User: The target is a lipocalin-like domain-containing protein from the Bacteroidota/Chlorobiota group, possibly just one domain of it.

Target sequence: MKVKISIFLISLILFTGCGDEEDSLSNDIDFFSNHAGSVWATSNNWWLRINNDSSDEYHNGKCVNFPAADGIYNGWDEGNRFNQTIIRNEANFVSWKLDYIEGTGNSGTLSYSVNATGNKLTYNNIYGEDYVYTKVNDTFPGTDCKN

Starting 94-residue minibinder: MEELKKELEELRKQLFEARKKFRKLAREMGDEDIPKIPEDPEFYDQMSDEEVEAYLIEELGVKNEDALPELVRMHREVKSLYRQIKAVEKKIKA

Modelled complex:
Amino acid sequence: MKVKISIFLISLILFTGCGDEEDSLSNDIDFFSNHAGSVWATSNNWWLRINNDSSDEYHNGKCVNFPAADGIYNGWDEGNRFNQTIIRNEANFVSWKLDYIEGTGNSGTLSYSVNATGNKLTYNNIYGEDYVYTKVNDTFPGTDCKN
Amino acid sequence: MEELKKELEELRKQLFEARKKFRKLAREMGDEDIPKIPEDPEFYDQMSDEEVEAYLIEELGVKNEDALPELVRMHREVKSLYRQIKAVEKKIKA
């Protein structure tokens, strides 16, 4: 049993590792799992924290949690609501289609992307505007971020 | 009812384009790392021209004095469109 399990586990690790091994799992990993725990900031005190299944955005004492999954959520600005649908979700890129429900918002596409060196995160909004965050080691300043 | 929904859709397109123009100029006249420009009703409906100007200078870092009157004018246009949308929405709900 131990020898057969060891041989089986070695074979399973090697062949599962070829298909299921963590070093080949870049195709299975999503943006949030890949960047979970990371904290990003701009020079103008806008902060982003990536969690396993959401992001938190902080500015001037306000913190909002943005779930990654499909669903109906509030926007950053009070009273805005939209239906969110994932378009792509990859190791360094995630994008959503937003469909307007209520408020002053509008329908469009938004995305996060992380550059090749892993030190810049670009948020692209529904107007096609880029907001570039730099990865930081500082503690994320927000607490109890909600949607 | 169909006419009101068509009007609402057209006003929303106009609001989006007016916001886009305002945001583009504000970003051009501010620092490259400017903060996000708010879209909440307080910014559009409740702030005076003077309060918007102060916000542009203090929060968005707009330094070009020549751009401030145009930005305030663009904000007034956005505010007007927002109020028209709310009026049409009220008619649809009535």

What does the site look like?

Model: It combines target strands, carrying Trp46, Tyr100, Glu129 and Tyr131, with loops carrying Asn44, Asp77, Thr104 and Tyr127, so it offers aromatic rings, acids and hydrogen-bonding groups. All structures and binding effects here are computed, not measured.

User: What is the net effect on binding of Arg23Tyr in helix 1 with Asp33Asn in a loop?

Model: A large predicted loss. Arg23 forms a salt bridge with target Glu129 and a hydrogen bond with target Tyr131, while Asp33 only grazes target Ser43. The variant cannot be placed reliably. Losing the salt bridge is a plausible cause, though the mutations are not separated.

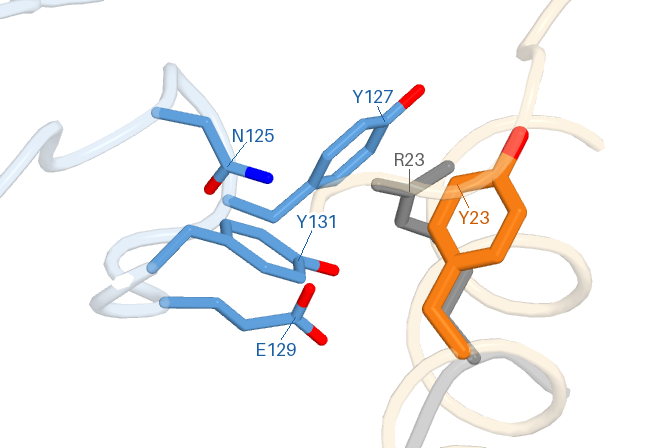
Arg23Tyr near target Tyr127, Glu129 and Tyr131, with the old side chain gray, the new one orange and target residues blue. Only one of the repeated predictions is pictured each time, with dashes for its possible hydrogen bonds; the text goes by what most predictions agree on, which may be fewer bonds.

User: Do the loop mutations Asp33Gly and Glu39Lys enhance affinity over the parent, the best design so far?

Model: No, predicted affinity is greatly diminished. Asp33 and Glu39 merely brush target Ser43 and Asp77, respectively, and the variant's placement is uncertain. Such light contacts do not explain the loss.

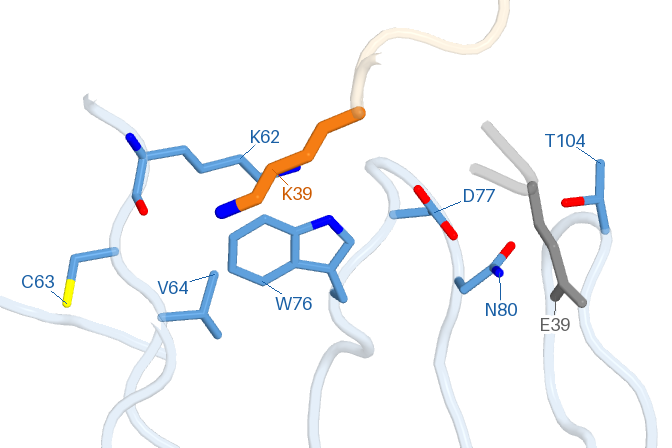
Glu39Lys laid onto the parent's pose, near target Lys62, Trp76 and Asp77.

User: Is Phe16Arg in helix 1, with Asp40Pro in the loop, expected to increase affinity?

Model: No, a large decrease is expected. Phe16 rests against target Asn106, Ile126 and Tyr127. Arginine keeps the Tyr127 contact and hydrogen-bonds to the target backbone at Ser107 and Ile126, but the binder shifts. Proline removes Asp40's like-charge encounter with target Asp77 and makes no lasting contact. Lost aromatic packing or a stiffer loop could be responsible.

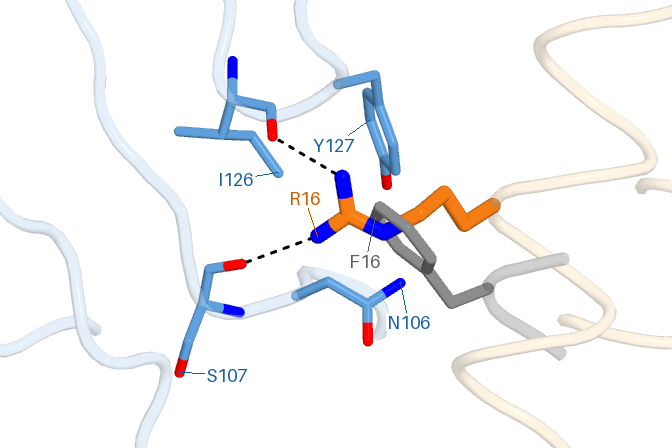
Phe16Arg beside target Asn106, Ser107, Ile126 and Tyr127.

User: What is the net effect of Phe16Leu with Tyr82Asp in helix 4?

Model: A predicted loss. Leucine still meets target Asn106 and Tyr127 but no longer reaches Ile126. Aspartate replaces Tyr82's packing against target Thr104 with a hydrogen bond, and binder Arg19 gains one to target Asn106. These bonds apparently do not make up for the missing rings.

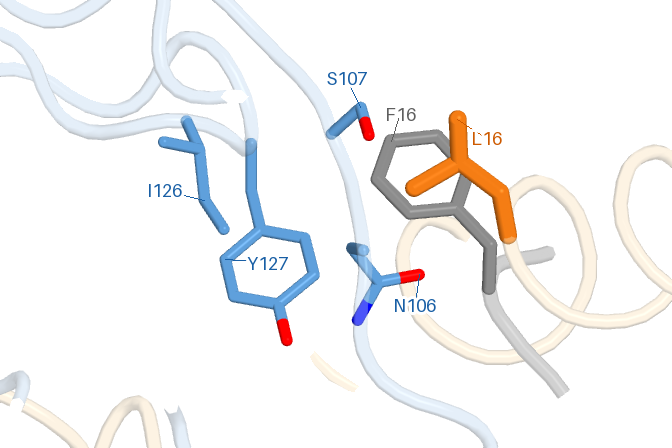
Phe16Leu beside target Asn106, Ile126 and Tyr127.

User: Does Arg27Glu in helix 1, with Glu59Met in helix 3, show enhanced affinity?

Model: No, modelled affinity is diminished. Arg27 lies against target Glu129 and Tyr131 and hydrogen-bonds to the Asp130 backbone. Glutamate keeps none of this, probably repelled by those acids. Binder residue 59 goes from skimming target His59 to skimming Asn44. The pose also moves, taking binder Arg12 off target Tyr100.

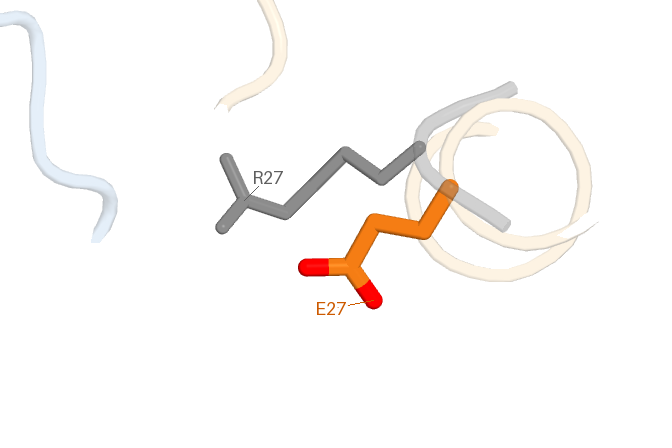
Arg27Glu with the old binder laid onto the new pose, and no target residue close enough to be drawn.

User: Is Lys13Glu in helix 1, with Lys36Met in the loop, expected to increase affinity?

Model: Yes, an increase is expected, and this design becomes the parent. Lys36 sits against target Trp46, Tyr123 and Tyr131, with a salt bridge to Glu57. Methionine gives up that bridge and nestles among Trp46, Tyr131 and Tyr133. A flexible, nonpolar side chain plausibly suits these rings better. Residue 13 has no stable target contact either way, although its contribution cannot be excluded.

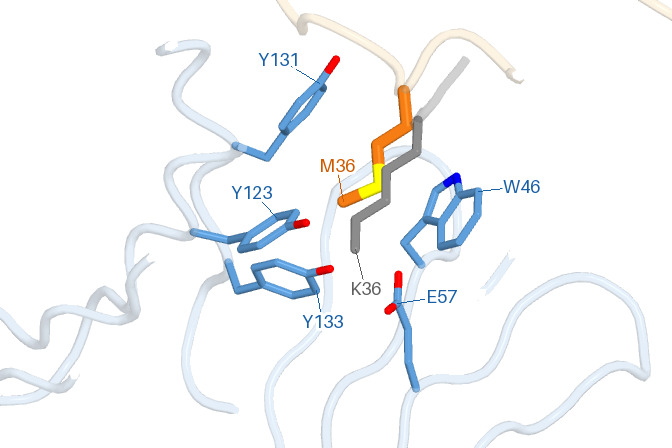
Lys36Met among target Trp46, Glu57, Tyr123, Tyr131 and Tyr133.

User: What is the net effect of Arg27Tyr with Pro35Phe in the loop?

Model: A large predicted loss. Tyrosine forfeits Arg27's contacts, which in this parent include a salt bridge to target Glu129. Pro35 lightly meets target Asn44 and Tyr131, whereas phenylalanine presses against both, plus Trp46 and Tyr133. The binder shifts and its Met36 loses target Tyr131 and Tyr133, suggesting that the new ring competes with it.

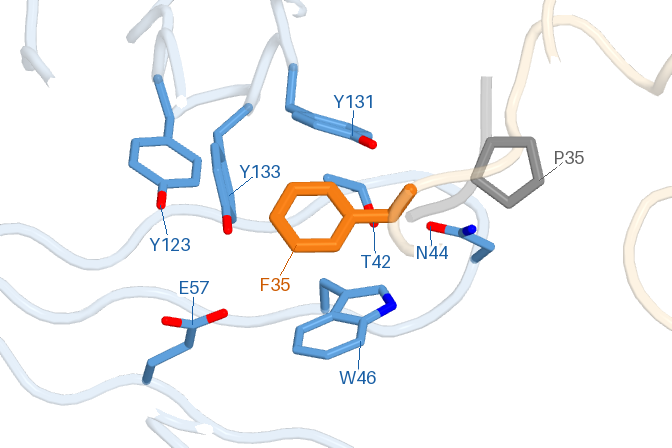
Pro35Phe near target Asn44, Trp46, Tyr131 and Tyr133.

User: Does Asn64Asp in a loop, with Ile85Val in helix 4, show enhanced affinity?

Model: No, predicted affinity is comparable, so the parent stays. Neither original residue engages the target steadily, but in a shifted pose Val85 reaches target Thr104. Binder Glu39 and Tyr82 gain hydrogen bonds to target Asn125 and Asp77, while binder Arg12 and Asp33 lose theirs to target Tyr100 and Ser43. The changes seem to cancel.

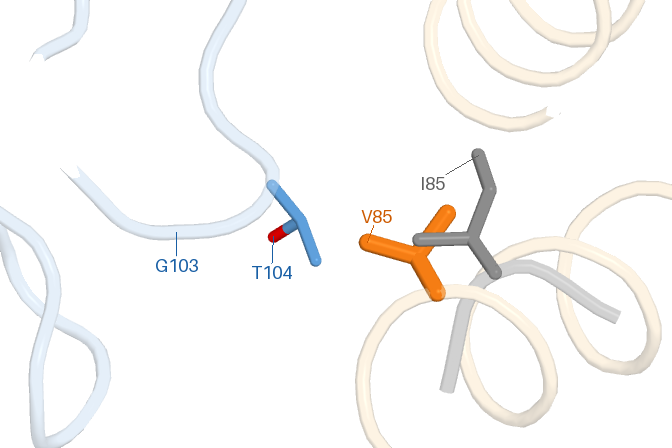
Ile85Val beside target Gly103 and Thr104.

User: Are Arg12Glu and Arg23Gln, both in helix 1, expected to increase affinity?

Model: No, a large decrease is expected. In the parent, Arg12 hydrogen-bonds to target Tyr100 and the Gly105 backbone, and Arg23 pairs with target Glu129. The variant has no trustworthy pose. Glutamate cannot donate those bonds and glutamine lacks the charge, so either could matter.

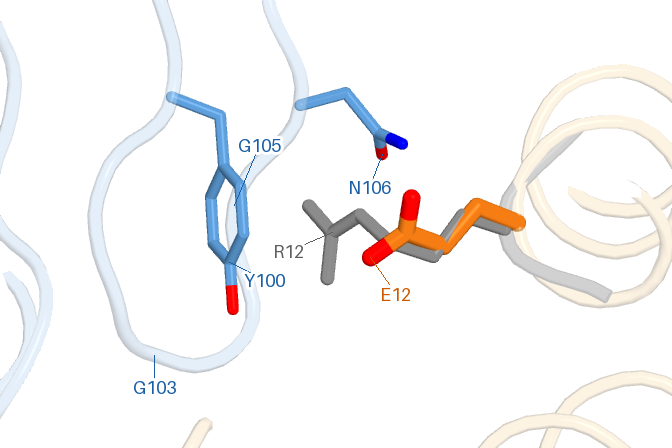
Arg12Glu laid onto the parent's pose, near target Tyr100, Gly105 and Asn106.

User: What is the net effect of Arg27Glu with Glu39Phe?

Model: A large predicted loss, with the binder's position unresolved. Arg27's salt bridge to target Glu129 becomes a likely repulsion, and phenylalanine cannot make the hydrogen bond that Glu39 forms with target Tyr127 in this parent. The fall exceeds that of the earlier Arg27Glu design, but both the parent and the accompanying mutation differ.

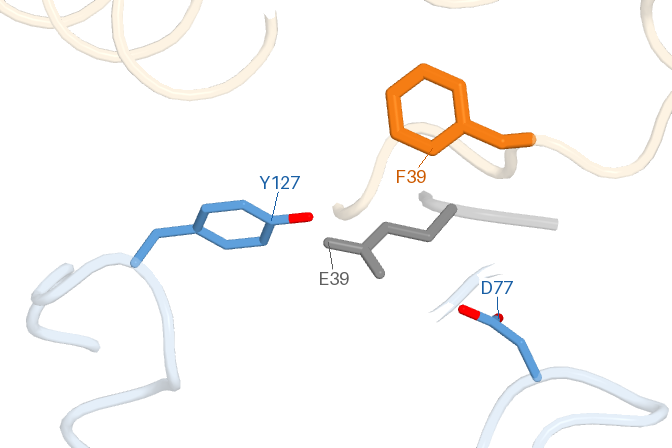
Glu39Phe laid onto the parent's pose, near target Asp77 and Tyr127.

User: Does Arg12Leu with Pro35Ser show enhanced affinity?

Model: No, computed affinity is greatly diminished. Leucine rests against target Tyr100 and Thr104 but lacks Arg12's hydrogen bonds. Serine keeps proline's faint contacts with target Asn44 and Tyr131, yet nearby binder Asp33 loses its bond to target Ser43. Both the missing donor and a looser loop may contribute.

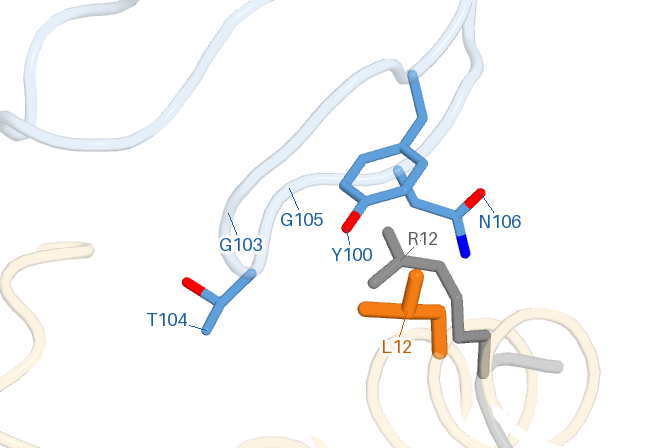
Arg12Leu beside target Tyr100, Thr104 and Gly105.

User: Is Arg27Ser with Pro35Phe expected to increase affinity?

Model: No, a large decrease is expected. Serine appears too short to reach Arg27's partners, target Glu129, Asp130 and Tyr131. Phenylalanine replaces proline's light touch with packing against target Thr42, Trp46 and Tyr131, and the binder moves again. Both Pro35Phe designs also remove Arg27, so the ring's own effect is unknown.

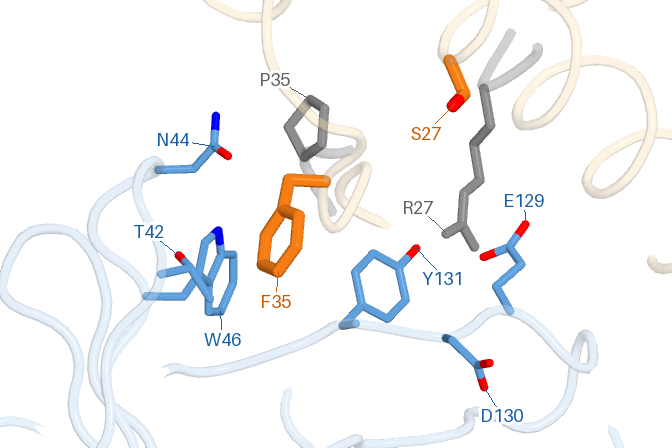
Pro35Phe and Arg27Ser with target Thr42, Trp46, Glu129, Asp130 and Tyr131.

User: What is the net effect of Leu8Ala in helix 1 with Glu89Leu in helix 4?

Model: A large predicted gain, making this the new parent. Residue 8 has no persistent target contact before or after. Glu89 only grazes target Tyr100, whereas leucine settles against target Gly103, whose exposed backbone may suit a nonpolar neighbour.

The binder repositions: its Phe16 gains packing with target Ile126, its Ile34 meets target Tyr131, and its Met36 backbone bonds to target Asn44. Binder Arg12 and Arg19 lose hydrogen bonds to target Tyr100 and Thr104. The gain may reflect this overall refit, and neither mutation earns the credit alone.

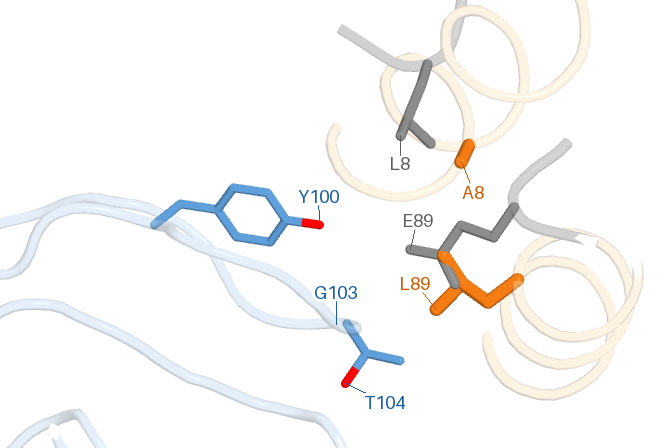
Glu89Leu and Leu8Ala with target Tyr100, Gly103 and Thr104.

User: Does Lys24Glu in helix 1, with Pro35Ala, show enhanced affinity?

Model: No, predicted affinity is greatly diminished. Residue 24 has no steady partner in either form. Pro35 now fits against target Asn44, which alanine only brushes. Binder Asp40 gains a bond to target Trp76, but binder Ile34, Met36 and Pro38 lose contacts with target Tyr131, Asn44 and Trp46, respectively. Proline's rigidity may hold this loop in shape.

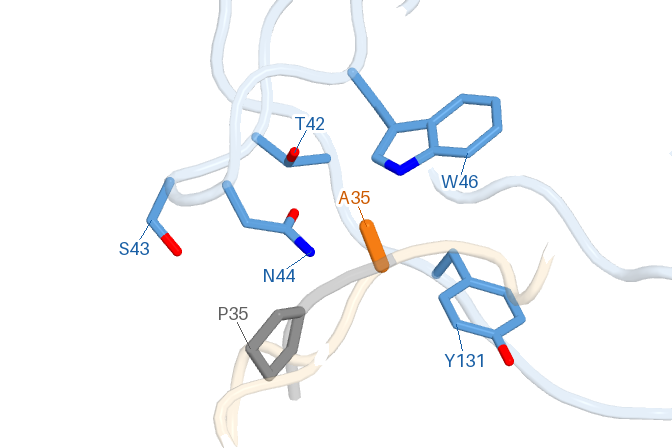
Pro35Ala near target Asn44, Trp46 and Tyr131.

User: Is Arg27Leu, with Glu42Lys in helix 2, expected to increase affinity?

Model: No, a decrease is expected. Leucine still touches target Glu129 but cannot make Arg27's hydrogen bonds to Asp130 and Tyr131. Glu42Lys breaks a salt bridge with target Lys62, plausibly adding repulsion. The binder's Met36 backbone also loses its bonds to target Asn44 and Trp46.

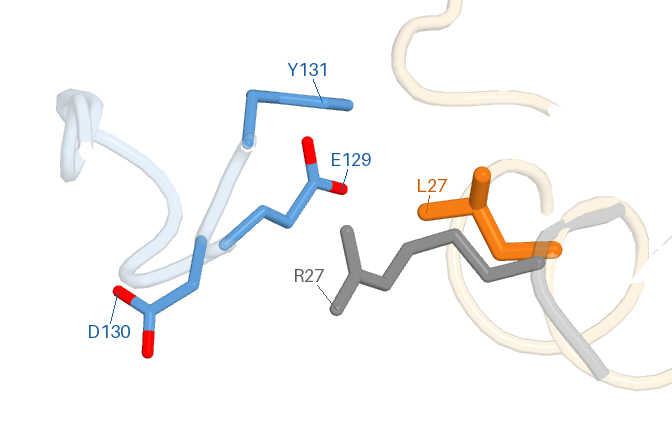
Arg27Leu beside target Glu129, Asp130 and Tyr131.

User: Which design is best overall?

Model: The one carrying Leu8Ala, Lys13Glu, Lys36Met and Glu89Leu. It is predicted to bind far better than the start, with a confidently modelled interface.

Its sequence: MEELKKEAEELREQLFEARKKFRKLAREMGDEDIPMIPEDPEFYDQMSDEEVEAYLIEELGVKNEDALPELVRMHREVKSLYRQIKAVLKKIKA

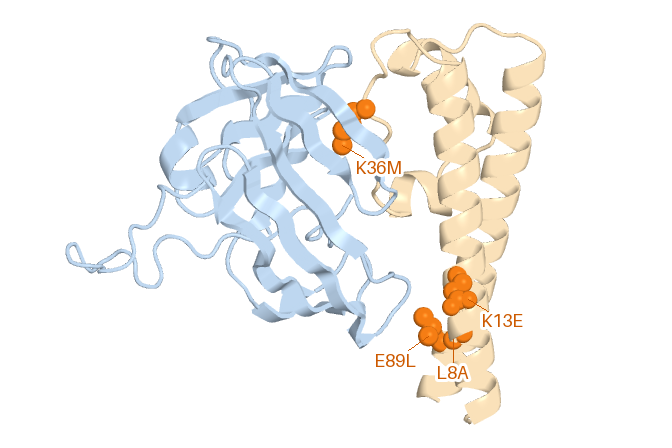
The final complex, target pale blue and binder pale orange, with side chains that differ from the start as orange spheres.

User: What does this target want from a binder?

Model: Because the mutations come in pairs, single-position preferences are inferences. On helix 1, the predictions favor arginines at 23 and 27 facing target Glu129 and Tyr131, arginine at 12 donating a hydrogen bond to the target's Gly105 backbone, and aromatic Phe16 against target Ile126 and Tyr127.

In the following loop they favor rigid Pro35, nonpolar Met36 among target Trp46 and neighbouring tyrosines, and Glu39 as a hydrogen-bond acceptor. Farther along the binder, they favor acidic Glu42 opposite target Lys62, with Tyr82 and Leu89 covering target Thr104 and Gly103.

They disfavor removing those arginines, replacing Pro35, shrinking Phe16 and setting like charges face to face. New contacts are no guarantee of better predicted binding when they come at the expense of existing ones.